Scientist: How does a nanobody grip a surface where oily side chains lie among acids and arginines? Covering the hydrophobic parts is favorable, but burying a charge without a partner is costly. That is the problem at this site on fluorescence recovery protein from Pseudomonadota.

The target sequence is MSDFEWSGSEKKLARHAFDTALEAALVKTMADFKSKASAVTQPSEMWELEDYLREQRRQIDRTFDYRYSQLLFVFAQLIRAGYLDEKLLAGLSQDKRDVIQRDLAFVARRSASG

The starting nanobody is QVQLVESGGGMVQPGGSLRLSCAASGFTDDDPFSHWVRRAPGKGPEWVSTIFGSGGTTYYADSVKGRFTISRDNAKNTLYLQMNSLKPEDTALYYCAKSHRPFGGLSREDGYWGQGTQVTVSS

Folding the sequences together gives this model.
Amino acid sequence: MSDFEWSGSEKKLARHAFDTALEAALVKTMADFKSKASAVTQPSEMWELEDYLREQRRQIDRTFDYRYSQLLFVFAQLIRAGYLDEKLLAGLSQDKRDVIQRDLAFVARRSASG
Amino acid sequence: QVQLVESGGGMVQPGGSLRLSCAASGFTDDDPFSHWVRRAPGKGPEWVSTIFGSGGTTYYADSVKGRFTISRDNAKNTLYLQMNSLKPEDTALYYCAKSHRPFGGLSREDGYWGQGTQVTVSS
């Protein structure tokens, strides 16, 4: 599917963008966990928090897949999730940016009522 | 061919220090998460430490915090574990691992592991 060549400079910016997004996702997850924990009023809700953290770990592993064949779709997912500023990807070649934009546009169309 | 080769293990007295190395070859750009995992005699794998990101963000198991330091040298494709204040309970076969997912390298199913290097801490 996406067997693009990645220059050395593109690899560096991709790694930076990915790492930045991962840190943002972890900070958000920690903040959400703290909020949920402070709202607990019953002992059984502790097991709900355990389930929540397990699912968050699974979601992070599903989303953050650093294989170049997957990376453009990962970046689109991270932009949609609000973890990645698209400007960090401005140094990618136009063909790679086009793949990301097509993915973003395709999902936006499916979200529109109609 | 992907290869991870650990070295630096050996015998040391309690309170001593060792520095483990893990030389990576074959690829490095696709597996940004690097881990140390250990297996004590008769026990299952225990995660020790992880390093990721361009800034070298690090995480440690509670049992080694303050005593062990994970680091890497990207120019040499080498991962290190500096182990200080060693205790008999640190005796284990130490593996390095690399993965393409943040937490997936904590199992053999989602990453590459080396053969391990033995650390023995005894009086």
């Amino acid at each position: 599917m996406s067997d693009f060549e990645w220059s050395g400079s593109e690899k560096k910016l991709a790694r930076h963008a990915f790492d930045t997004a991962l840190e943002a996702a972890l900070v958000k997850t920690m903040a959400d966990f703290k909020s949920k924990a402070s709202a607990v009023t019953q002992p059984s809700e502790m097991w709900e928090l355990e389930d929540y953290l397990r699912e968050q770990r699974r979601q992070i592993d599903r989303t953050f897949d650093y294989r170049y064949s997957q990376l453009l779709f990962v970046f689109a997912q991270l932009i949609r999730a609000g973890y990645l500023d698209e400007k960090l990807l401005a140094g990618l070649s136009q063909d790679k940016r086009d793949v990301i934009q097509r993915d973003l546009a395709f999902v936006a169309r499916r979200s529109a009522s109609g | 061919q992907v290869q991870l080769v650990e070295s630096g293990g050996g015998m040391v007295q309690p309170g001593g220090s060792l520095r483990l190395s893990c030389a990576a070859s074959g690829f490095t750009d696709d597996d940004p998460f690097s881990h140390w995992v250990r297996r004590a005699p008769g026990k299952g794998p225990e995660w020790v430490s992880t390093i990721f990101g361009s800034g070298g963000t690090t995480y440690y198991a509670d049992s080694v915090k303050g005593r062990f330091t994970i680091s890497r040298d990207n120019a040499k494709n080498t991962l290190y574990l500096q182990m200080n204040s060693l205790k008999p309970e640190d005796t284990a076969l130490y593996y390095c691992a690399k993965s393409h997912r943040p937490f997936g390298g904590l199992s053999r199913e989602d990453g590459y592991w080396g053969q391990g290097t033995q650390v023995t801490v005894s009086s």

Colleague: All the structures and outcomes here are computed predictions, unchecked by experiment. Residues are numbered sequentially along each chain, not by an antibody scheme.

Scientist: The first mutation is Phe52→Tyr in the binder's CDR2, where the ring rests on target Leu22. Is this a stronger or weaker binder than the start?

Colleague: Stronger, by prediction, and it becomes the current lead. Tyrosine keeps that contact, meets target Asp19 and hydrogen bonds to target Glu23. A ring with a polar tip probably suits this boundary between oily and acidic surface.

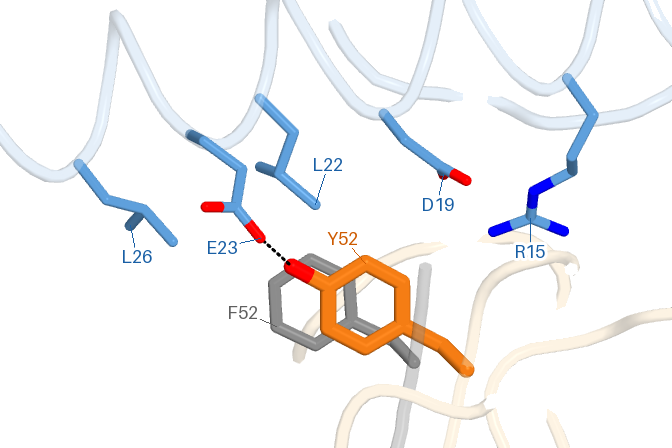
Phe52→Tyr near target Asp19, Leu22 and Glu23, with the old side chain gray, the new one orange and target residues blue. In every panel, a dashed line is a polar contact in that particular model; the text follows the consensus of the predictions, so the two can differ.

Scientist: Next is Thr57→Tyr + Pro102→Phe. The threonine grazes target Glu23, while the CDR3 proline nestles among target Leu22, Ile60, Asp61 and Phe64. Should this pair be avoided?

Colleague: Yes, predicted binding drops. The tyrosine leans on target Glu23, but the phenylalanine trades the proline's partners for target Leu26. It may be too big for that recess, though this design cannot separate the mutations.

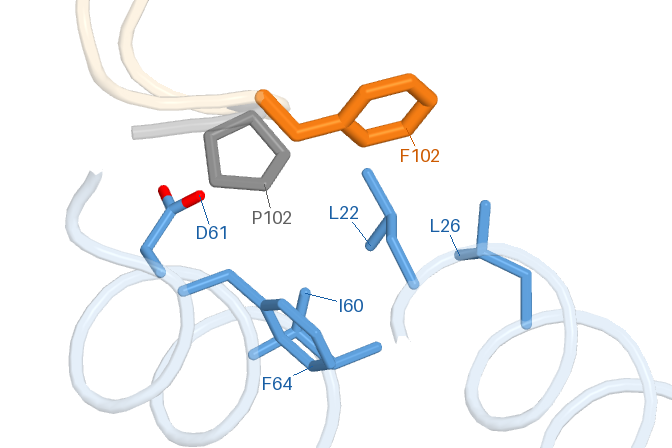
Pro102→Phe with target Leu22, Leu26, Ile60, Asp61 and Phe64.

Scientist: Binder Ser54, in CDR2, only brushes target Arg15 and Asp19. Does Ser54→Gln improve recognition?

Colleague: No, modelled recognition worsens. Glutamine lies against target Arg15, but CDR1 contacts rearrange and binder Pro102 loses target Ile60. The local gain may be outweighed by a shift in how the nanobody sits.

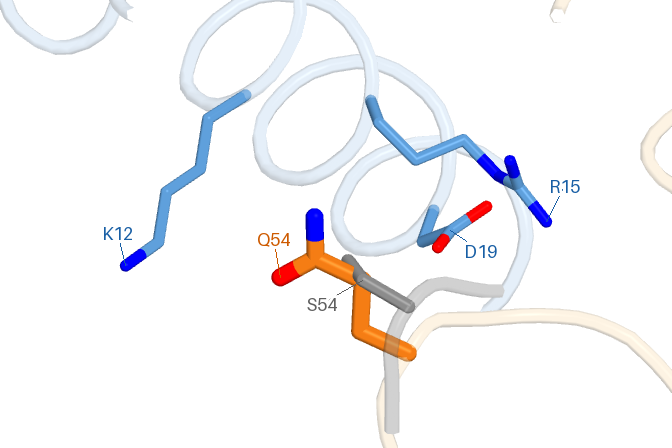
Ser54→Gln with target Lys12, Arg15 and Asp19.

Scientist: Consider His100→Tyr + Gly104→Ala in CDR3. The histidine hydrogen bonds to the backbone of target Tyr66 and touches target Arg67; the glycine's backbone bonds to target Asp61. Stronger or weaker?

Colleague: Stronger in the prediction, so both join Tyr52 in the current lead. Binder Tyr100 keeps the backbone-to-backbone bond and lies against target Tyr66 and Arg67, while Ala104 keeps the glycine's bond. The larger ring may fit better, or alanine may stiffen the loop; neither is tried alone.

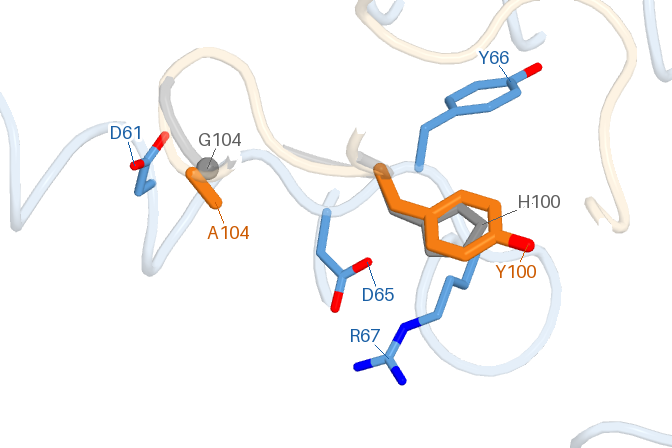
His100→Tyr + Gly104→Ala with target Asp61, Asp65, Tyr66 and Arg67.

Scientist: On this new lead, binder Ser54 still skims target Arg15 and Asp19. Should Ser54→Gln be avoided here?

Colleague: Not necessarily; it is predicted to be about neutral, and the lead keeps serine. Glutamine touches target Lys12 and Arg15 and hydrogen bonds to the lysine's backbone, while its own backbone bonds to target Asp19. Those bonds may only repay the cost of ordering a flexible side chain and displacing water.

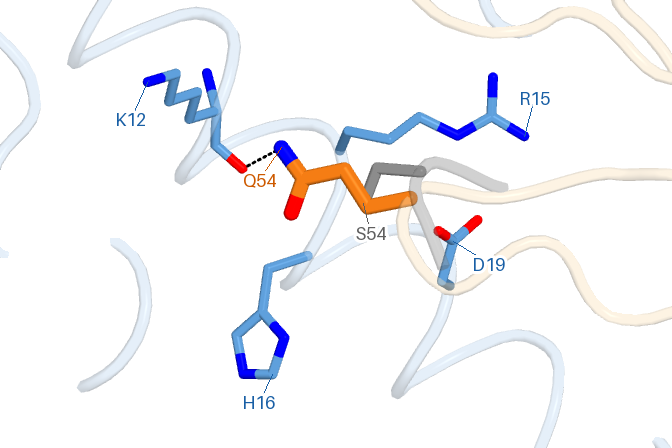
Ser54→Gln with target Lys12, Arg15, His16 and Asp19.

Scientist: Binder Pro32, in CDR1, now has no lasting contact with the target. Does Pro32→Gly give better recognition?

Colleague: No, computed recognition is worse. Glycine scarcely reaches target Arg15, and binder Pro102 slips off target Ile60. Extra loop flexibility might contribute, but the local contacts explain little.

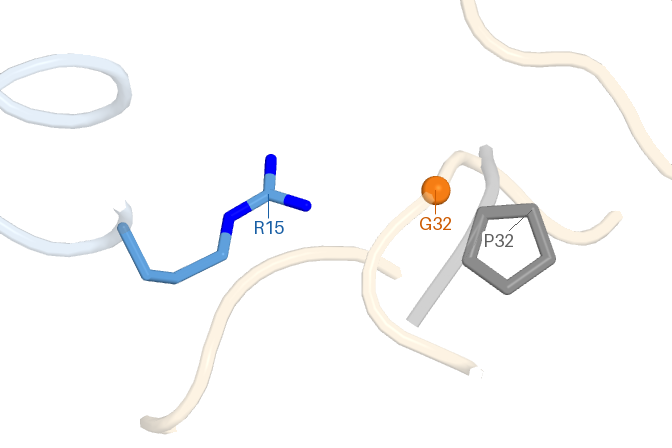
Pro32→Gly with target Arg15.

Scientist: What about Tyr52→Phe + Tyr100→Arg? The first ring sits on target Leu22, the second on target Tyr66 and Arg67. Is that stronger or weaker than the current lead?

Colleague: Far weaker, as predicted, with no reliable placement on the target. The reversion undoes an earlier gain, and the new arginine could repel target Arg67, but their shares of the loss are unknown.

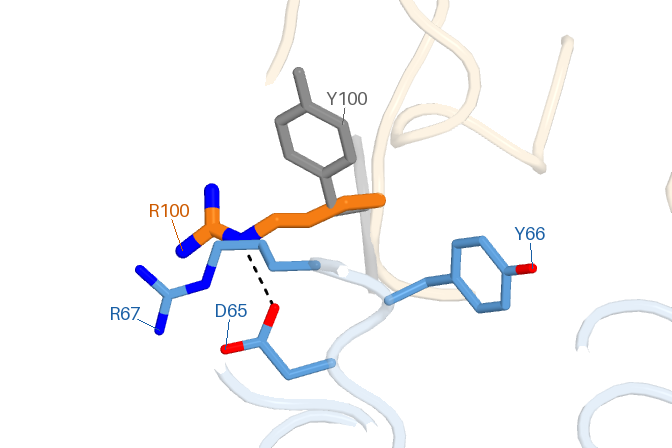
Tyr100→Arg with target Asp65, Tyr66 and Arg67.

Scientist: Binder Phe103, in CDR3, lies against target Leu26, Arg57, Ile60 and Asp61, its backbone bonded to that aspartate. Is Phe103→Arg one to avoid?

Colleague: Yes, expected binding falls steeply, and no convincing complex emerges. The ring probably covers a nonpolar patch, where arginine would fit poorly and put a positive charge beside target Arg57.

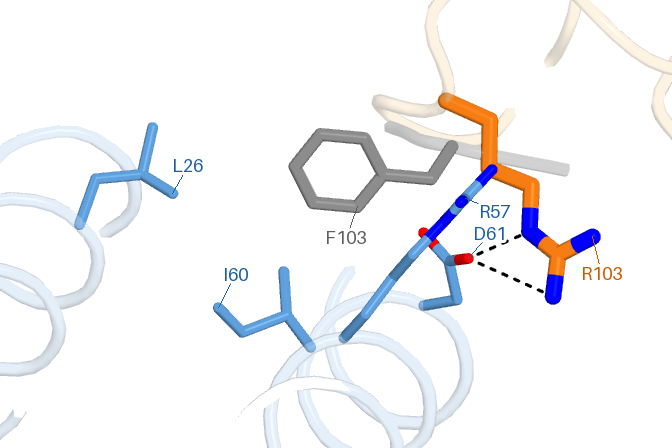
Phe103→Arg with target Leu26, Arg57, Ile60 and Asp61.

Scientist: Back in CDR1, Asp30→Glu + Pro32→Gly replaces residues that have no stable hold on the target. Does recognition improve?

Colleague: Yes, predicted recognition improves, and both enter the current lead. Each new residue only grazes target Arg15, but binder Asp31, between them, gains contact with target Tyr66. Since glycine alone hurts, glutamate makes the difference in this pairing, perhaps by helping the loop settle differently. Its effect without the glycine is unknown.

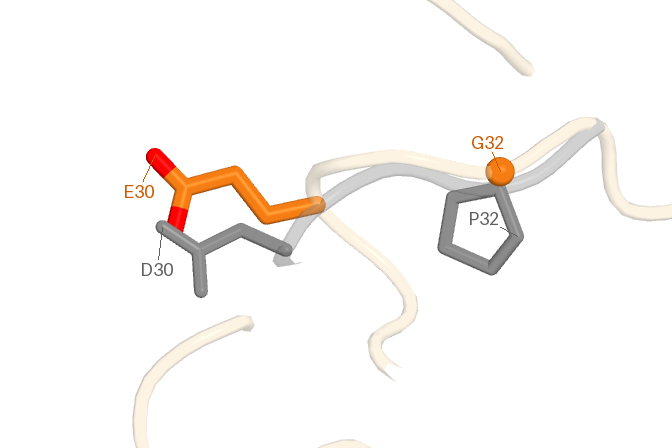
Asp30→Glu + Pro32→Gly, with no target residue close enough to draw.

Scientist: Now Tyr100→Asp + Arg101→Glu. The tyrosine lines target Tyr66 and Arg67. The arginine, also near target Arg67, forms a salt bridge with target Asp65 and bonds to the backbone of target Asp61. Stronger or weaker?

Colleague: Much weaker in the model, which finds no dependable bound arrangement. The likely trouble is losing a ring and a salt bridge while bringing acids toward the target's aspartates. Neither mutation can be blamed individually.

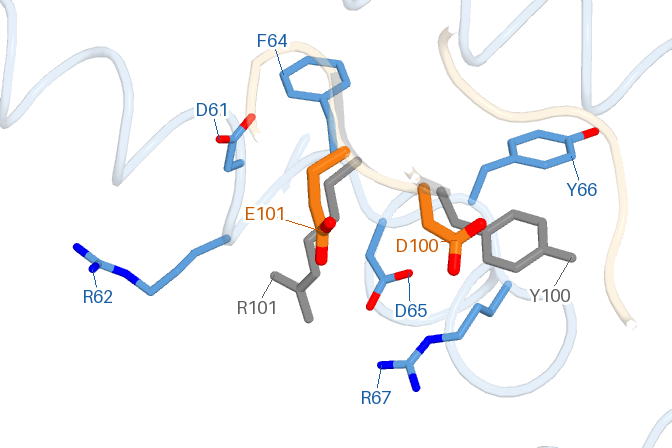
Tyr100→Asp + Arg101→Glu with target Asp61, Asp65, Tyr66 and Arg67.

Scientist: In Phe33→Ile + Tyr59→Leu, the CDR1 phenylalanine presses on target Phe18 and Leu22, while the CDR2 tyrosine has no regular partner. Should this design be avoided?

Colleague: Yes, predicted binding drops sharply, and the placement is too uncertain to read contacts from. Isoleucine may not reach across the hydrophobic patch, although the leucine could also contribute.

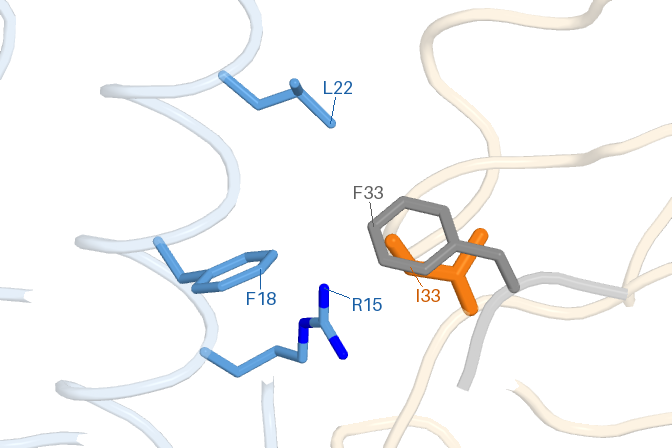
Phe33→Ile with target Arg15, Phe18 and Leu22.

Scientist: Phe33→Leu alone replaces that same ring against target Phe18 and Leu22. Does it confer better recognition?

Colleague: No, modelled recognition is far worse, again without a trustworthy complex. Here the loss belongs to one position. Hydrophobicity alone seems insufficient, and the ring's size or flat face probably matters.

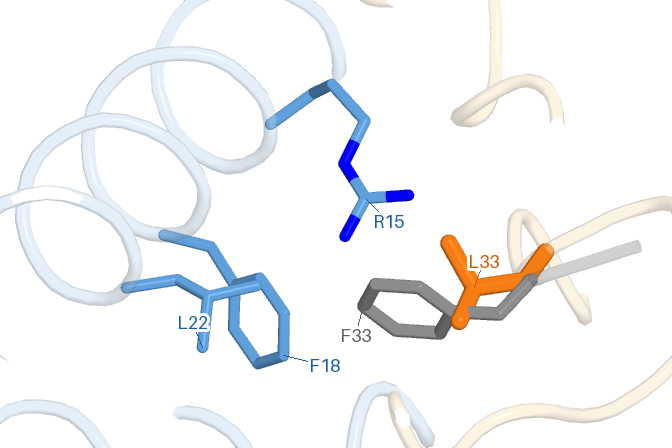
Phe33→Leu with target Arg15, Phe18 and Leu22.

Scientist: Take Tyr52→Ser + Tyr59→Trp. In the current lead, the first tyrosine covers target Asp19 and Leu22, and the second makes no consistent contact. Is the result stronger or weaker?

Colleague: Far weaker, by prediction. Serine touches target Arg15 and hydrogen bonds to target Asp19; tryptophan reaches target Leu22 and bonds to target Glu23. Meanwhile binder Pro102 loses target Ile60. A ring supplied from elsewhere apparently cannot stand in for binder Tyr52, or the tryptophan brings a cost of its own.

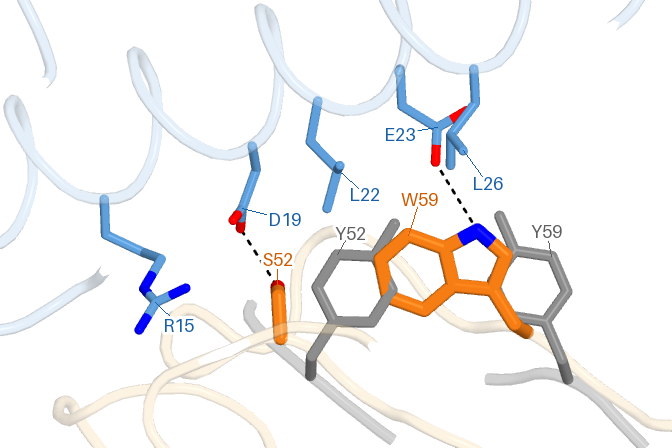
Tyr52→Ser + Tyr59→Trp with target Arg15, Asp19, Leu22 and Glu23.

Scientist: Asp31→Ile + Tyr59→His changes that same unengaged tyrosine. The aspartate touches target Tyr66, hydrogen bonds to target Tyr68, and bonds through its backbone to target Arg15. Should the pair be avoided?

Colleague: Yes, computed binding falls a long way. Neither new residue holds on to the target. Binder Asp29 gains a salt bridge with target Lys11 and contact with target Tyr68, and binder Gly32 bonds to target Arg15, but CDR3 loses some hydrophobic contact. Removing the aspartate may unseat the interface, though that is not isolated.

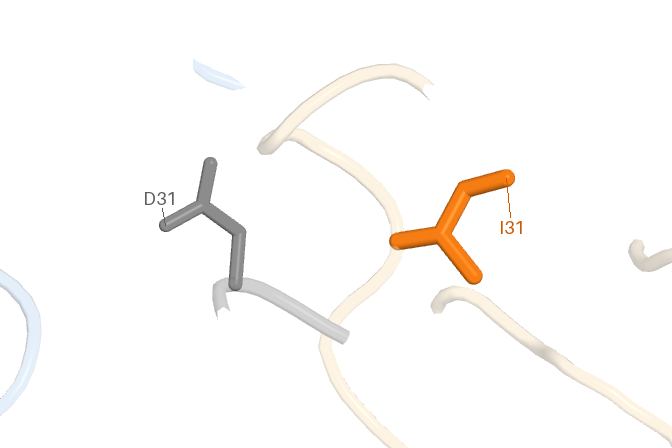
Asp31→Ile, with the old binder laid onto the new pose and no target residue close enough to draw.

Scientist: Next, Gly53→Ile + Arg101→Glu. The CDR2 glycine lightly touches target Arg15 and Asp19; the arginine bonds to target Asp61 and Asp65. Does this improve recognition?

Colleague: No, predicted recognition worsens greatly. Isoleucine reaches target Arg15, Phe18 and Tyr66, but binder Asp31 loses its bond to target Arg15. Glutamate still touches target Asp61, yet forfeits the arginine's bonds and faces target Asp65 with a like charge. Repulsion is plausible, possibly compounded by crowding from the isoleucine.

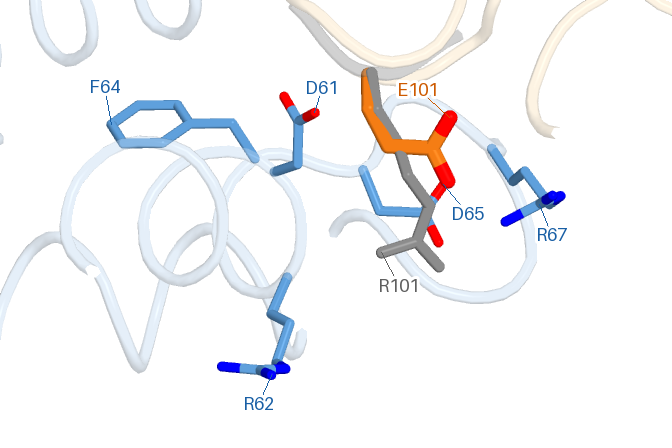
Arg101→Glu with target Asp61, Asp65 and Arg67.

Scientist: What of Pro102→Phe by itself, with the proline still seated among target Leu22, Ile60, Asp61 and Phe64? Stronger or weaker?

Colleague: Much weaker, the prediction says. Phenylalanine again contacts only target Leu26. With no accompanying mutation, this supports the idea that the recess needs proline's compact shape or its constrained backbone.

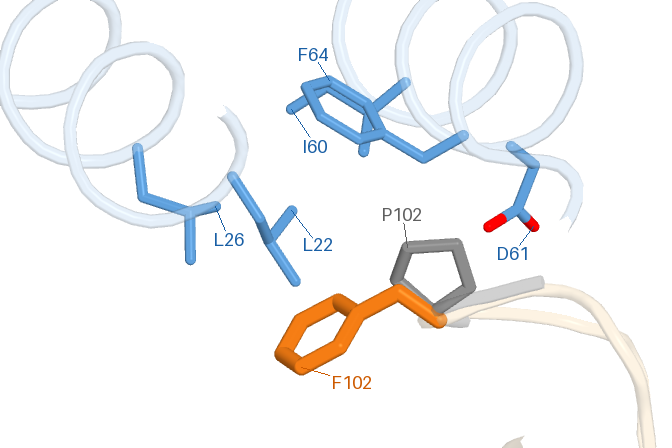
Pro102→Phe with target Leu22, Leu26, Ile60, Asp61 and Phe64.

Scientist: Thr57→Ser + Pro102→Arg replaces the threonine skimming target Glu23 and the proline in that recess. Should it be avoided?

Colleague: Yes, expected binding drops heavily. Serine has no persistent contact. Arginine touches target Leu22 and bonds through its backbone to target Asp61, but misses target Ile60 and Phe64. That fits a poor tolerance for bulk here, although the serine may share the blame.

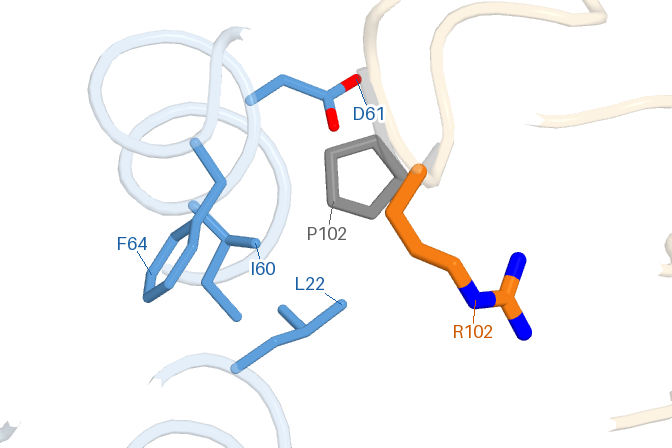
Pro102→Arg with target Leu22, Ile60, Asp61 and Phe64.

Scientist: Which design comes out best overall?

Colleague: The one carrying Asp30→Glu + Pro32→Gly + Phe52→Tyr + His100→Tyr + Gly104→Ala. It is predicted to bind far better than the start, with moderate confidence in its interface.

Its sequence is QVQLVESGGGMVQPGGSLRLSCAASGFTDEDGFSHWVRRAPGKGPEWVSTIYGSGGTTYYADSVKGRFTISRDNAKNTLYLQMNSLKPEDTALYYCAKSYRPFAGLSREDGYWGQGTQVTVSS

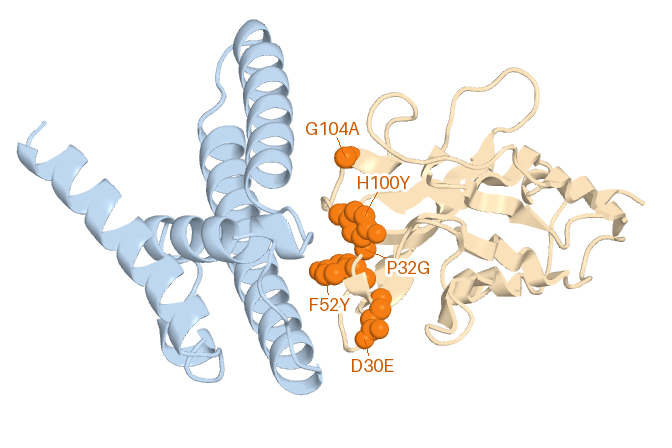
The whole final complex, with the target pale blue, the binder pale orange and side chains that differ from the start as orange spheres.

Scientist: So what does this target want from a binder?

Colleague: The predictions favor well-fitted rings over its hydrophobic helical surface: binder Phe33 on target Phe18 and Leu22, a compact Pro102 in the recess by target Ile60 and Phe64, and binder Phe103 on target Leu26 and Ile60. At binder position 52 they prefer tyrosine, over target Asp19 and Leu22, even though its early bond to target Glu23 does not persist.

Around that core they favor matched polar partners. Binder Arg101 pairs with target Asp65, binder Tyr100 bonds backbone to backbone with target Tyr66, and the backbone of binder Phe103 and Ala104 engages target Asp61. Binder Asp31 bonds to target Arg15 and Tyr68, with its neighbors Glu30 and Gly32 favored as a pair.

They disfavor leucine at binder position 33, bulk at 102 and arginine at 103. Designs that include a charge at 100, an acid at 101, serine at 52 or isoleucine at 31 also fare badly, though each comes with another mutation. New contacts at the rim are not expected to make up for disturbing the core.